The target is a lipocalin-like domain-containing protein from Flavobacterium.

Target sequence: MKMKKILPFLMLAGVLASCSDDDDNNSNSSDSDLAGTYNLTSVMAPTAVDYNMDEVASQELMDEAICFLDSYITLNDDNTYTSEYNYVLFVSETGCDTEMGEGTWNEEDGQVTTTNMLIEPNLDNTYTINNNELVIMYENYPYPDRDENDEPVYRTGTVILTYTKE

Starting minibinder: QRRRRRRRRRRRRRRKSMKSSEKLENQIETAREYMEQVIELAENGEITDQELIIMLRFLKRYIEKLEEMAQ

The predicted pose of the binder on its target:
Amino acid sequence: MKMKKILPFLMLAGVLASCSDDDDNNSNSSDSDLAGTYNLTSVMAPTAVDYNMDEVASQELMDEAICFLDSYITLNDDNTYTSEYNYVLFVSETGCDTEMGEGTWNEEDGQVTTTNMLIEPNLDNTYTINNNELVIMYENYPYPDRDENDEPVYRTGTVILTYTKE
Amino acid sequence: QRRRRRRRRRRRRRRKSMKSSEKLENQIETAREYMEQVIELAENGEITDQELIIMLRFLKRYIEKLEEMAQ
């Protein structure tokens, strides 16, 4: 009876319907491994600075200023992200300022790229994945130092930020 | 003796205020000149567009805070 052979072909129709879901599954498997909140744990300057004037110079700016505390990047499973970067702005009332980020992220070839859609034109940042860390190197980046009169100044150079998954 | 102390306080406050206002204006002008230099560097291909955007946003925040202090 040819009618009984039709049942196997109905199972194939179900497979075609799941093709749309398979595309979503591929995205989900990669995103679930990387999703989470990464806290800023290191800000490495190109040279040692004594910004907090404790007579101990350090290349680790998190040892020199409290501004960087509580900075984070959150990667969500739906490929959205949020971030907060707290940094030294010595002309402000607190000596610190905050840059917020919001938009999308993706992963390719061991790198995470965030697209900050709060900035026009949108700003991409690409991080290297290192175990549970997201690492980014900025060139020509402003960092705080002091001049020979102990007055705060900005210098530019290569600064490396490390965010560590909580 | 108290009258002498009052005159010294007023003179010091006035001189400090004038120096502070001039310092802020010079800082703002210097930052605007840096913005022009950074734009020229990007136009000449000496820095990337990403580096330009980052530096301009930083300098704009710096100037905004100085302008708030000048009010």

All structures and binding changes described here are computational predictions, not experimental observations.

What does E51S + R61K + L66I do? On the binder's third helix, Glu51 hydrogen-bonds to target Asn140 near the like-charged Glu139, Arg61 forms a salt bridge with target Asp97, and Leu66 packs against target Val91.

Result: The combination is predicted to be harmless but no help, and is not kept. Lys61 retains the bridge while Ser51 and Ile66 only graze the target. New contacts from the second helix may offset the losses.

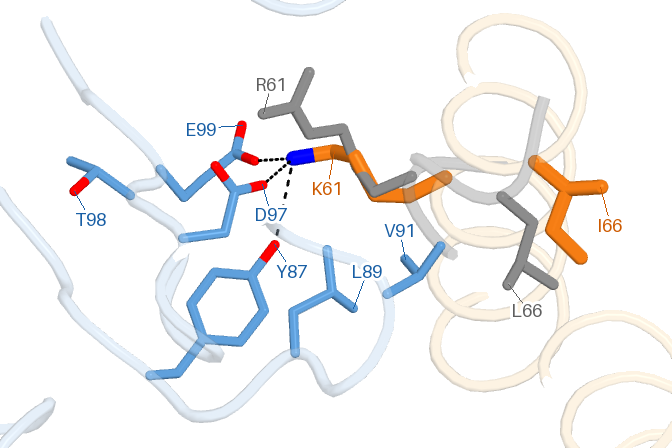
R61K and L66I near target Asp97 and Val91, with old side chains gray, new ones orange and target residues blue. Dashes in these pictures mark polar contacts in a single prediction; the text goes by what most predictions agree on, which may be fewer bonds.

How does M55G + F58W fare? Binder Met55 and Phe58 both touch target Pro142, and Phe58 also meets Tyr87 and Tyr154.

Result: This variant is predicted to bind much worse, with no reliable placement on the target. Glycine removes packing and can destabilize a helix, while tryptophan may be too bulky.

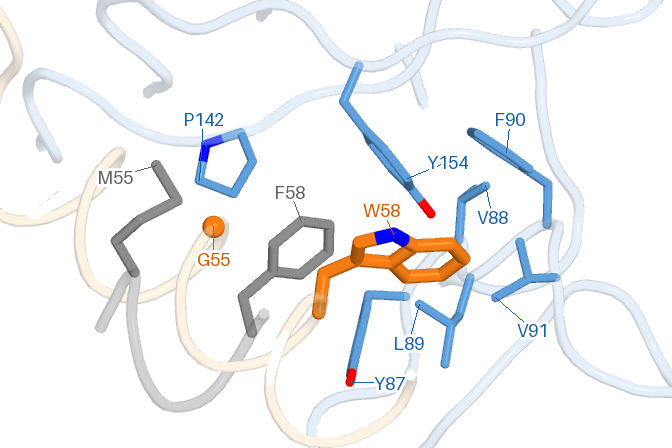
M55G and F58W overlaid on the earlier pose, near target Tyr87, Pro142 and Tyr154.

What about R61M + K65R? Binder Arg61 pairs with target Asp97, and Lys65 lies against the target's Val91 and Ser92.

Result: The modelled interaction gets much weaker. Arg65 retains only Val91, and neutral Met61 cannot form the salt bridge, a likely cost.

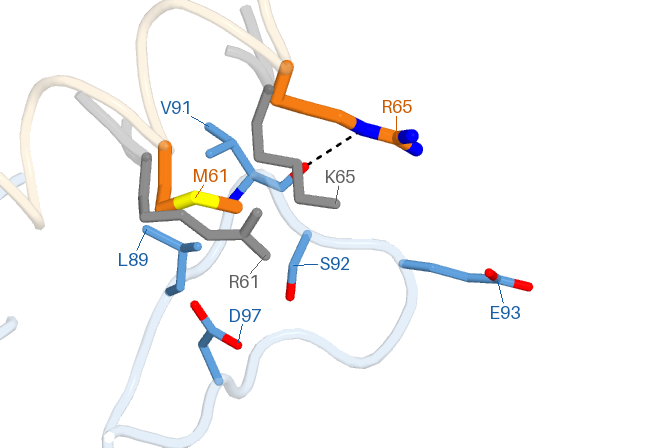
R61M and K65R near target Val91 and Asp97.

What follows from Y62F + K65Q? Binder Tyr62 rests on the target's Leu89, Phe90, Val91 and Tyr154, while Lys65 touches Val91 and Ser92.

Result: The pair is predicted to be harmful. Both replacements keep those partners, so their contacts do not explain the decline, though the binder shifts and its Ile53 leaves target Pro121.

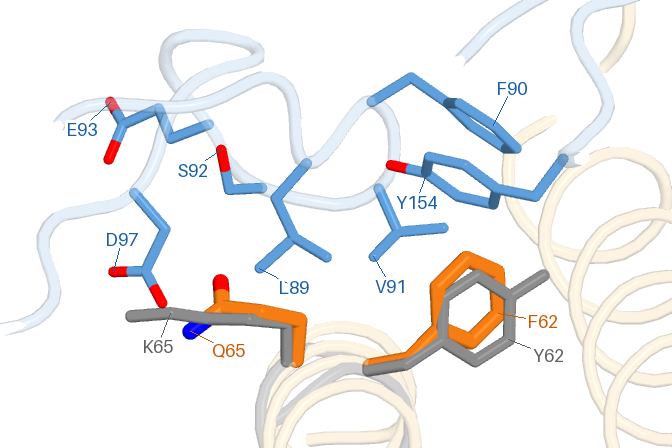
Y62F and K65Q near target Phe90, Val91 and Tyr154.

What happens with just E51S + R61K? Binder Glu51 bonds to target Asn140, and Arg61 to target Asp97.

Result: The variant is predicted to bind worse than the best design so far, still the starting one. Ser51 has no steady partner, and Lys61 misses the bridge it made when L66I was present. Lysine may be a less dependable anchor here than arginine.

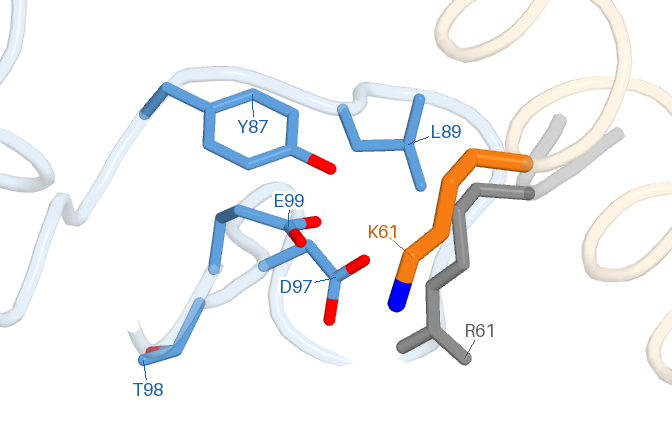
R61K near target Asp97 and Glu99.

How does E51N + F58N turn out? Binder Glu51 contacts target Asn140, and Phe58 sits among the target's Tyr87, Pro142 and Tyr154.

Result: These mutations are predicted to be very harmful, and the docking becomes uncertain. Small, polar asparagine probably suits that cluster of rings poorly.

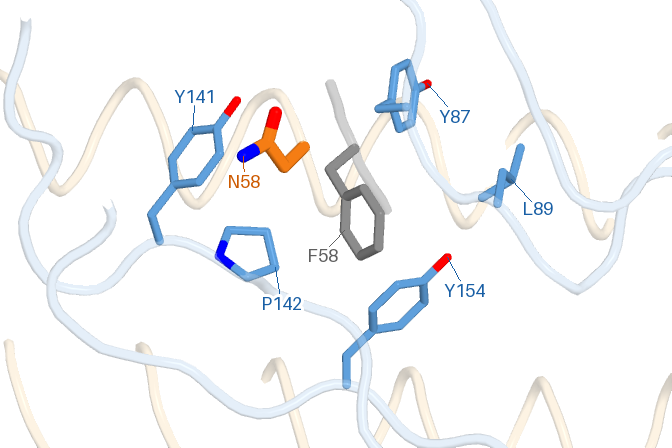
F58N near target Tyr87, Pro142 and Tyr154.

What is the effect of E51T + I53M + K65Y? Binder Glu51 touches target Asn140, Ile53 touches target Pro121 and Leu123, and Lys65 touches target Val91 and Ser92.

Result: Predicted binding is far worse. Met53 and Tyr65 keep the old partners, but Thr51 loses the Asn140 hydrogen bond, which may contribute.

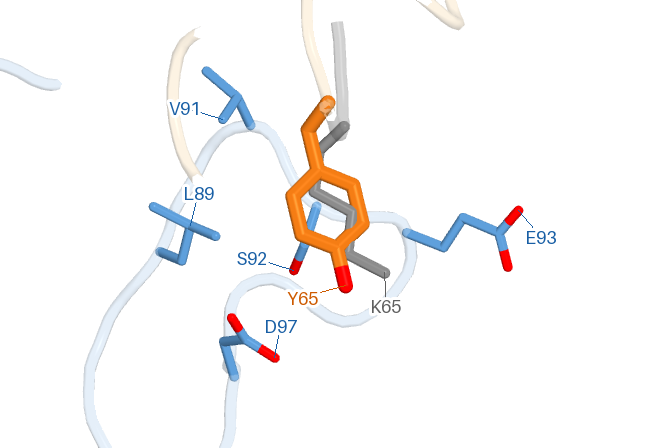
K65Y near target Val91 and Ser92.

What comes of I53E + R61I? Binder Ile53 covers target Pro121 and Leu123, and Arg61 bridges to target Asp97.

Result: The modelled interaction weakens sharply. Both new side chains make only glancing contact. A charge facing a nonpolar patch and a hydrocarbon facing acids are both plausible mismatches.

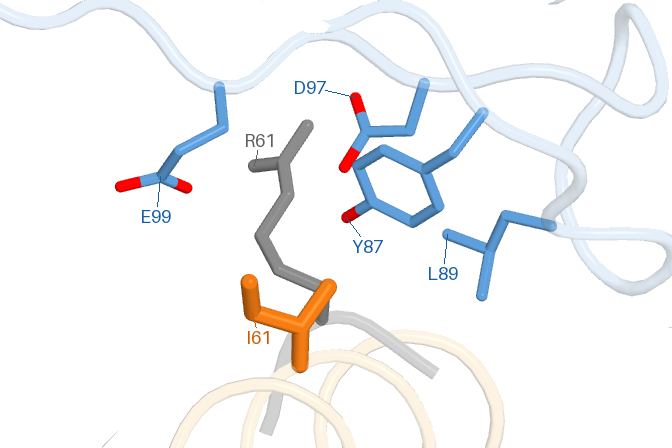
R61I near target Asp97 and Glu99.

What about E51N + K65R? Binder Glu51 hydrogen-bonds to target Asn140, and Lys65 leans on target Val91 and Ser92.

Result: The variant is predicted to bind much worse. Yet Asn51 bonds to the backbone of target Glu139, and Arg65 adds target Leu89 and a salt bridge to Asp97. These contacts leave the drop unexplained.

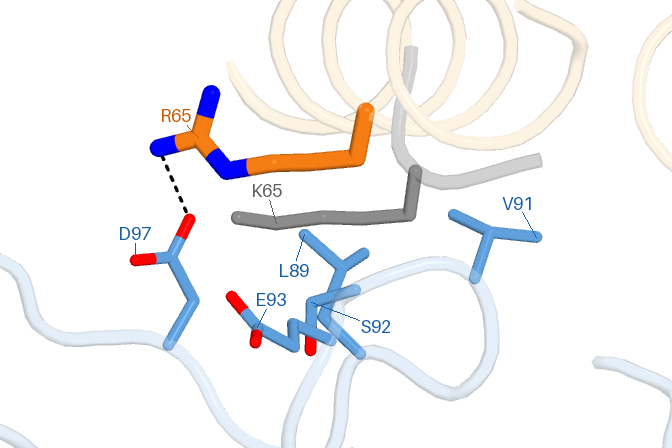
K65R near target Leu89, Val91 and Asp97.

How does Q50R + M55I + L66M fare? Binder Gln50 packs against target Leu123 and hydrogen-bonds to Asn125 and the Asp124 backbone. Binder Met55 touches target Pro142, and Leu66 target Val91.

Result: The set is predicted to be harmful. Arg50 keeps the hydrogen bonds and Met66 keeps Val91, but the contacts with Leu123 and Pro142 go, suggesting that lost packing is the cost.

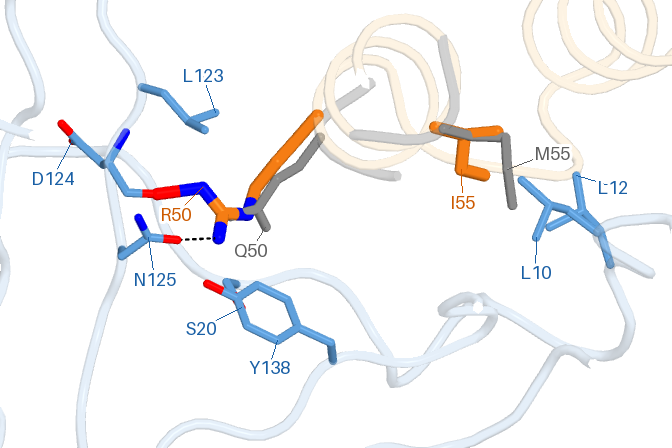
Q50R and M55I, with target Leu123, Asp124 and Asn125.

What does R57K + R61G + M69R do? Binder Arg57 pairs with target Glu99 and touches Ile119, Arg61 pairs with target Asp97, and Met69 brushes target Val91.

Result: The modelled interaction gets far weaker, leaving no trustworthy pose. Glycine at 61 removes a salt bridge and may loosen the helix, though the three effects cannot be separated.

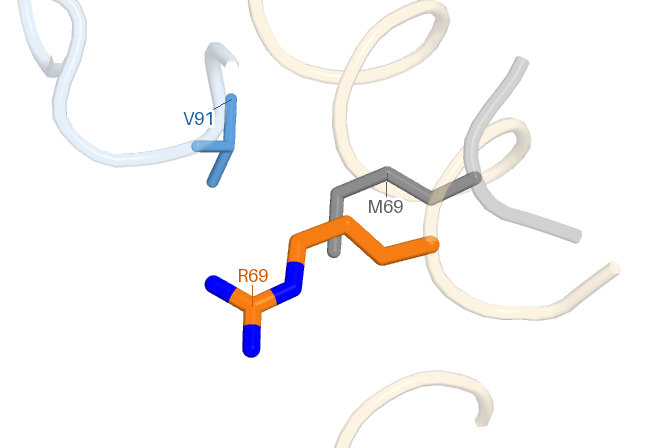
M69R overlaid on the earlier pose, near target Val91.

What happens with F58Y + R61L? Binder Phe58 nestles against the target's Tyr87, Pro142 and Tyr154, and Arg61 pairs with its Asp97.

Result: The pair is predicted to be very harmful, and the binder's position is uncertain. Burying a hydroxyl at 58, losing the charge at 61, or both could be responsible.

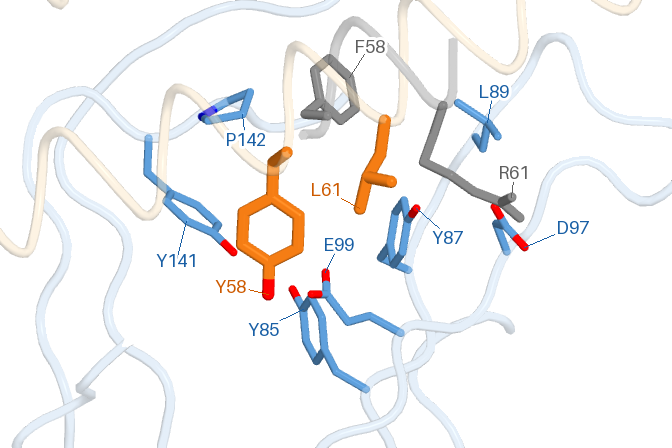
F58Y and R61L near target Tyr87, Asp97 and Pro142.

What is the effect of Q27H + T30I? On the binder's second helix, Gln27 only skims target Val91, and Thr30 has no steady partner.

Result: This variant is predicted to bind better and becomes the best design so far. His27 packs against target Phe90 and Val91, and Ile30 against Phe90 and Tyr154. As the binder shifts, its Tyr34 reaches target Pro142 and Tyr154, and its Gln37 bonds to the Tyr154 backbone. Covering this hydrophobic patch with a second helix probably outweighs the few contacts the third loses.

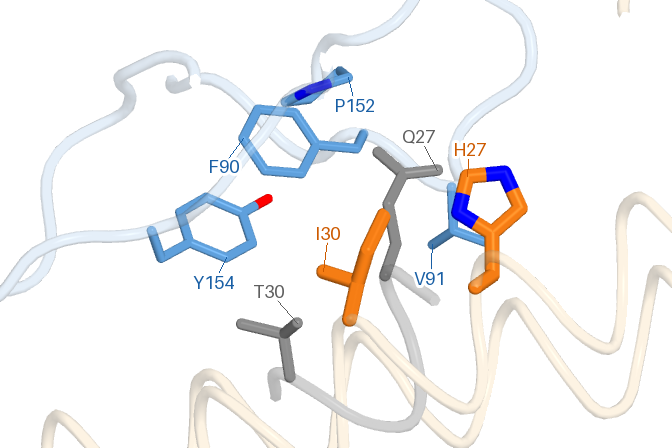
Q27H and T30I near target Phe90, Val91 and Tyr154.

What does R7K + Q37Y + R61L do to that design? In the binder's first helix, Arg7 grazes target Asn149. Binder Gln37 hydrogen-bonds to target Thr156 and the backbones of Tyr154 and Thr156, while Arg61 pairs with target Asp97.

Result: The modelled interaction gets much weaker. Lys7 has no steady contact, Tyr37 holds Thr156 but loses the backbone bonds, and Leu61 forfeits the salt bridge. Those polar losses are the likely causes.

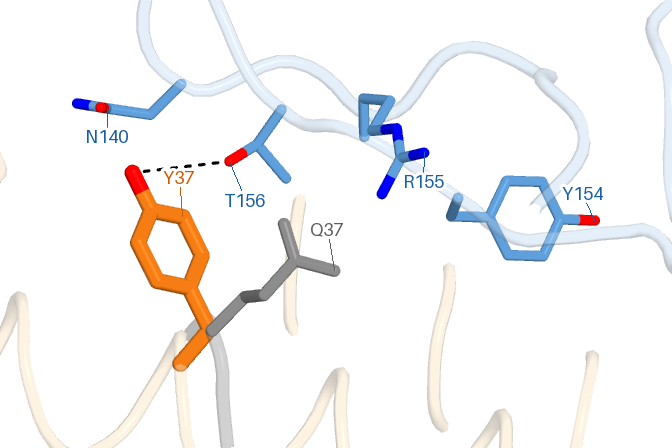
Q37Y near target Tyr154 and Thr156.

How does H27K + I30W turn out? Binder His27 and Ile30 share target Phe90, and also touch Val91 and Tyr154, respectively.

Result: Predicted binding is about unchanged, and the pair is not kept. Lys27 retains Phe90, Trp30 packs against Tyr154 and bonds to its backbone, and binder Lys23 pairs with target Glu151. Binder Gln37 loses its backbone bonds, so gains and losses may cancel.

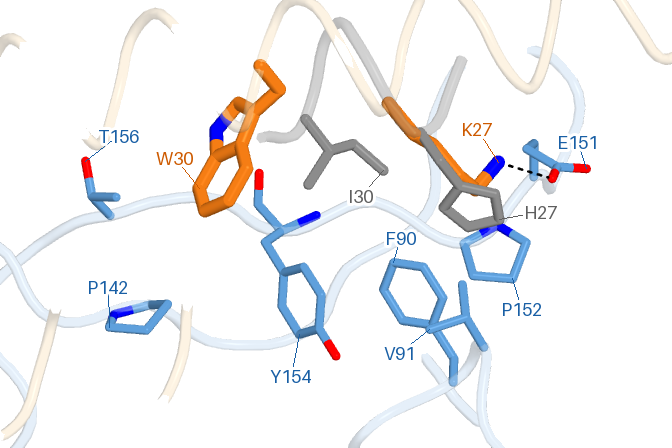
H27K and I30W near target Phe90 and Tyr154.

What comes of E46Q + R57L + F58L? In a binder loop, Glu46 bonds through its backbone to target Asn140. Binder Arg57 pairs with target Glu99 and touches Ile119, and Phe58 contacts the target's Tyr87, Leu89, Pro142 and Tyr154.

Result: The set is predicted to be helpful and is kept. Gln46 hardly meets Asn140, Leu57 packs against Glu99 and Ile119, and Leu58 holds all the old partners except Leu89. Binder Arg61 now bridges to Glu99, and Gln50 trades its hydrogen bonds for packing on target Leu123. The compact leucines may let the helix seat better, but no mutation can be credited alone.

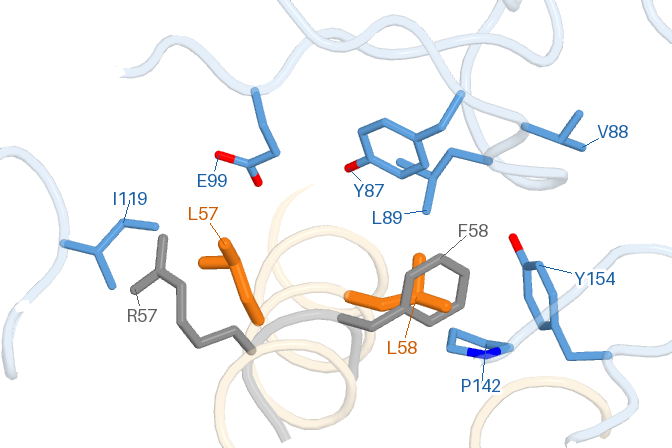
R57L and F58L near target Tyr87, Glu99, Ile119 and Pro142.

The best design overall carries Q27H + T30I + E46Q + R57L + F58L. It is predicted to bind far better than the start, with a confidently modelled interface.

Final sequence: QRRRRRRRRRRRRRRKSMKSSEKLENHIEIAREYMEQVIELAENGQITDQELIIMLLLLKRYIEKLEEMAQ

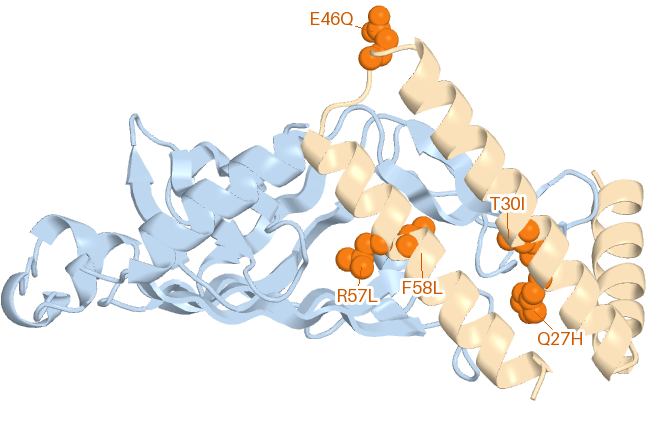
The final complex, with the target pale blue, the binder pale orange and the mutated side chains as orange spheres.

The predictions favor two helices covering the target's Tyr87, Phe90, Val91, Pro142 and Tyr154. The binder's second helix supplies rings and hydrophobic bulk through His27, Ile30 and Tyr34, and its third through Met55, Leu58, Tyr62 and Leu66. Nonpolar side chains at binder positions 53, 54 and 57 suit the target's Leu123, Tyr138 and Ile119. Around this packing, the models favor hydrogen bonds from binder Gln37 to target Tyr154 and Thr156, bonds from binder Glu51 to target Asn140, and binder Arg61 facing target Asp97 or Glu99.

They argue against an uncharged residue at binder position 61, glycine in the third helix, an acid at 53, and tryptophan, tyrosine or asparagine at 58. Every variant replacing Lys65 is also predicted to bind worse. Because all these mutations come in combinations, each preference is an inference.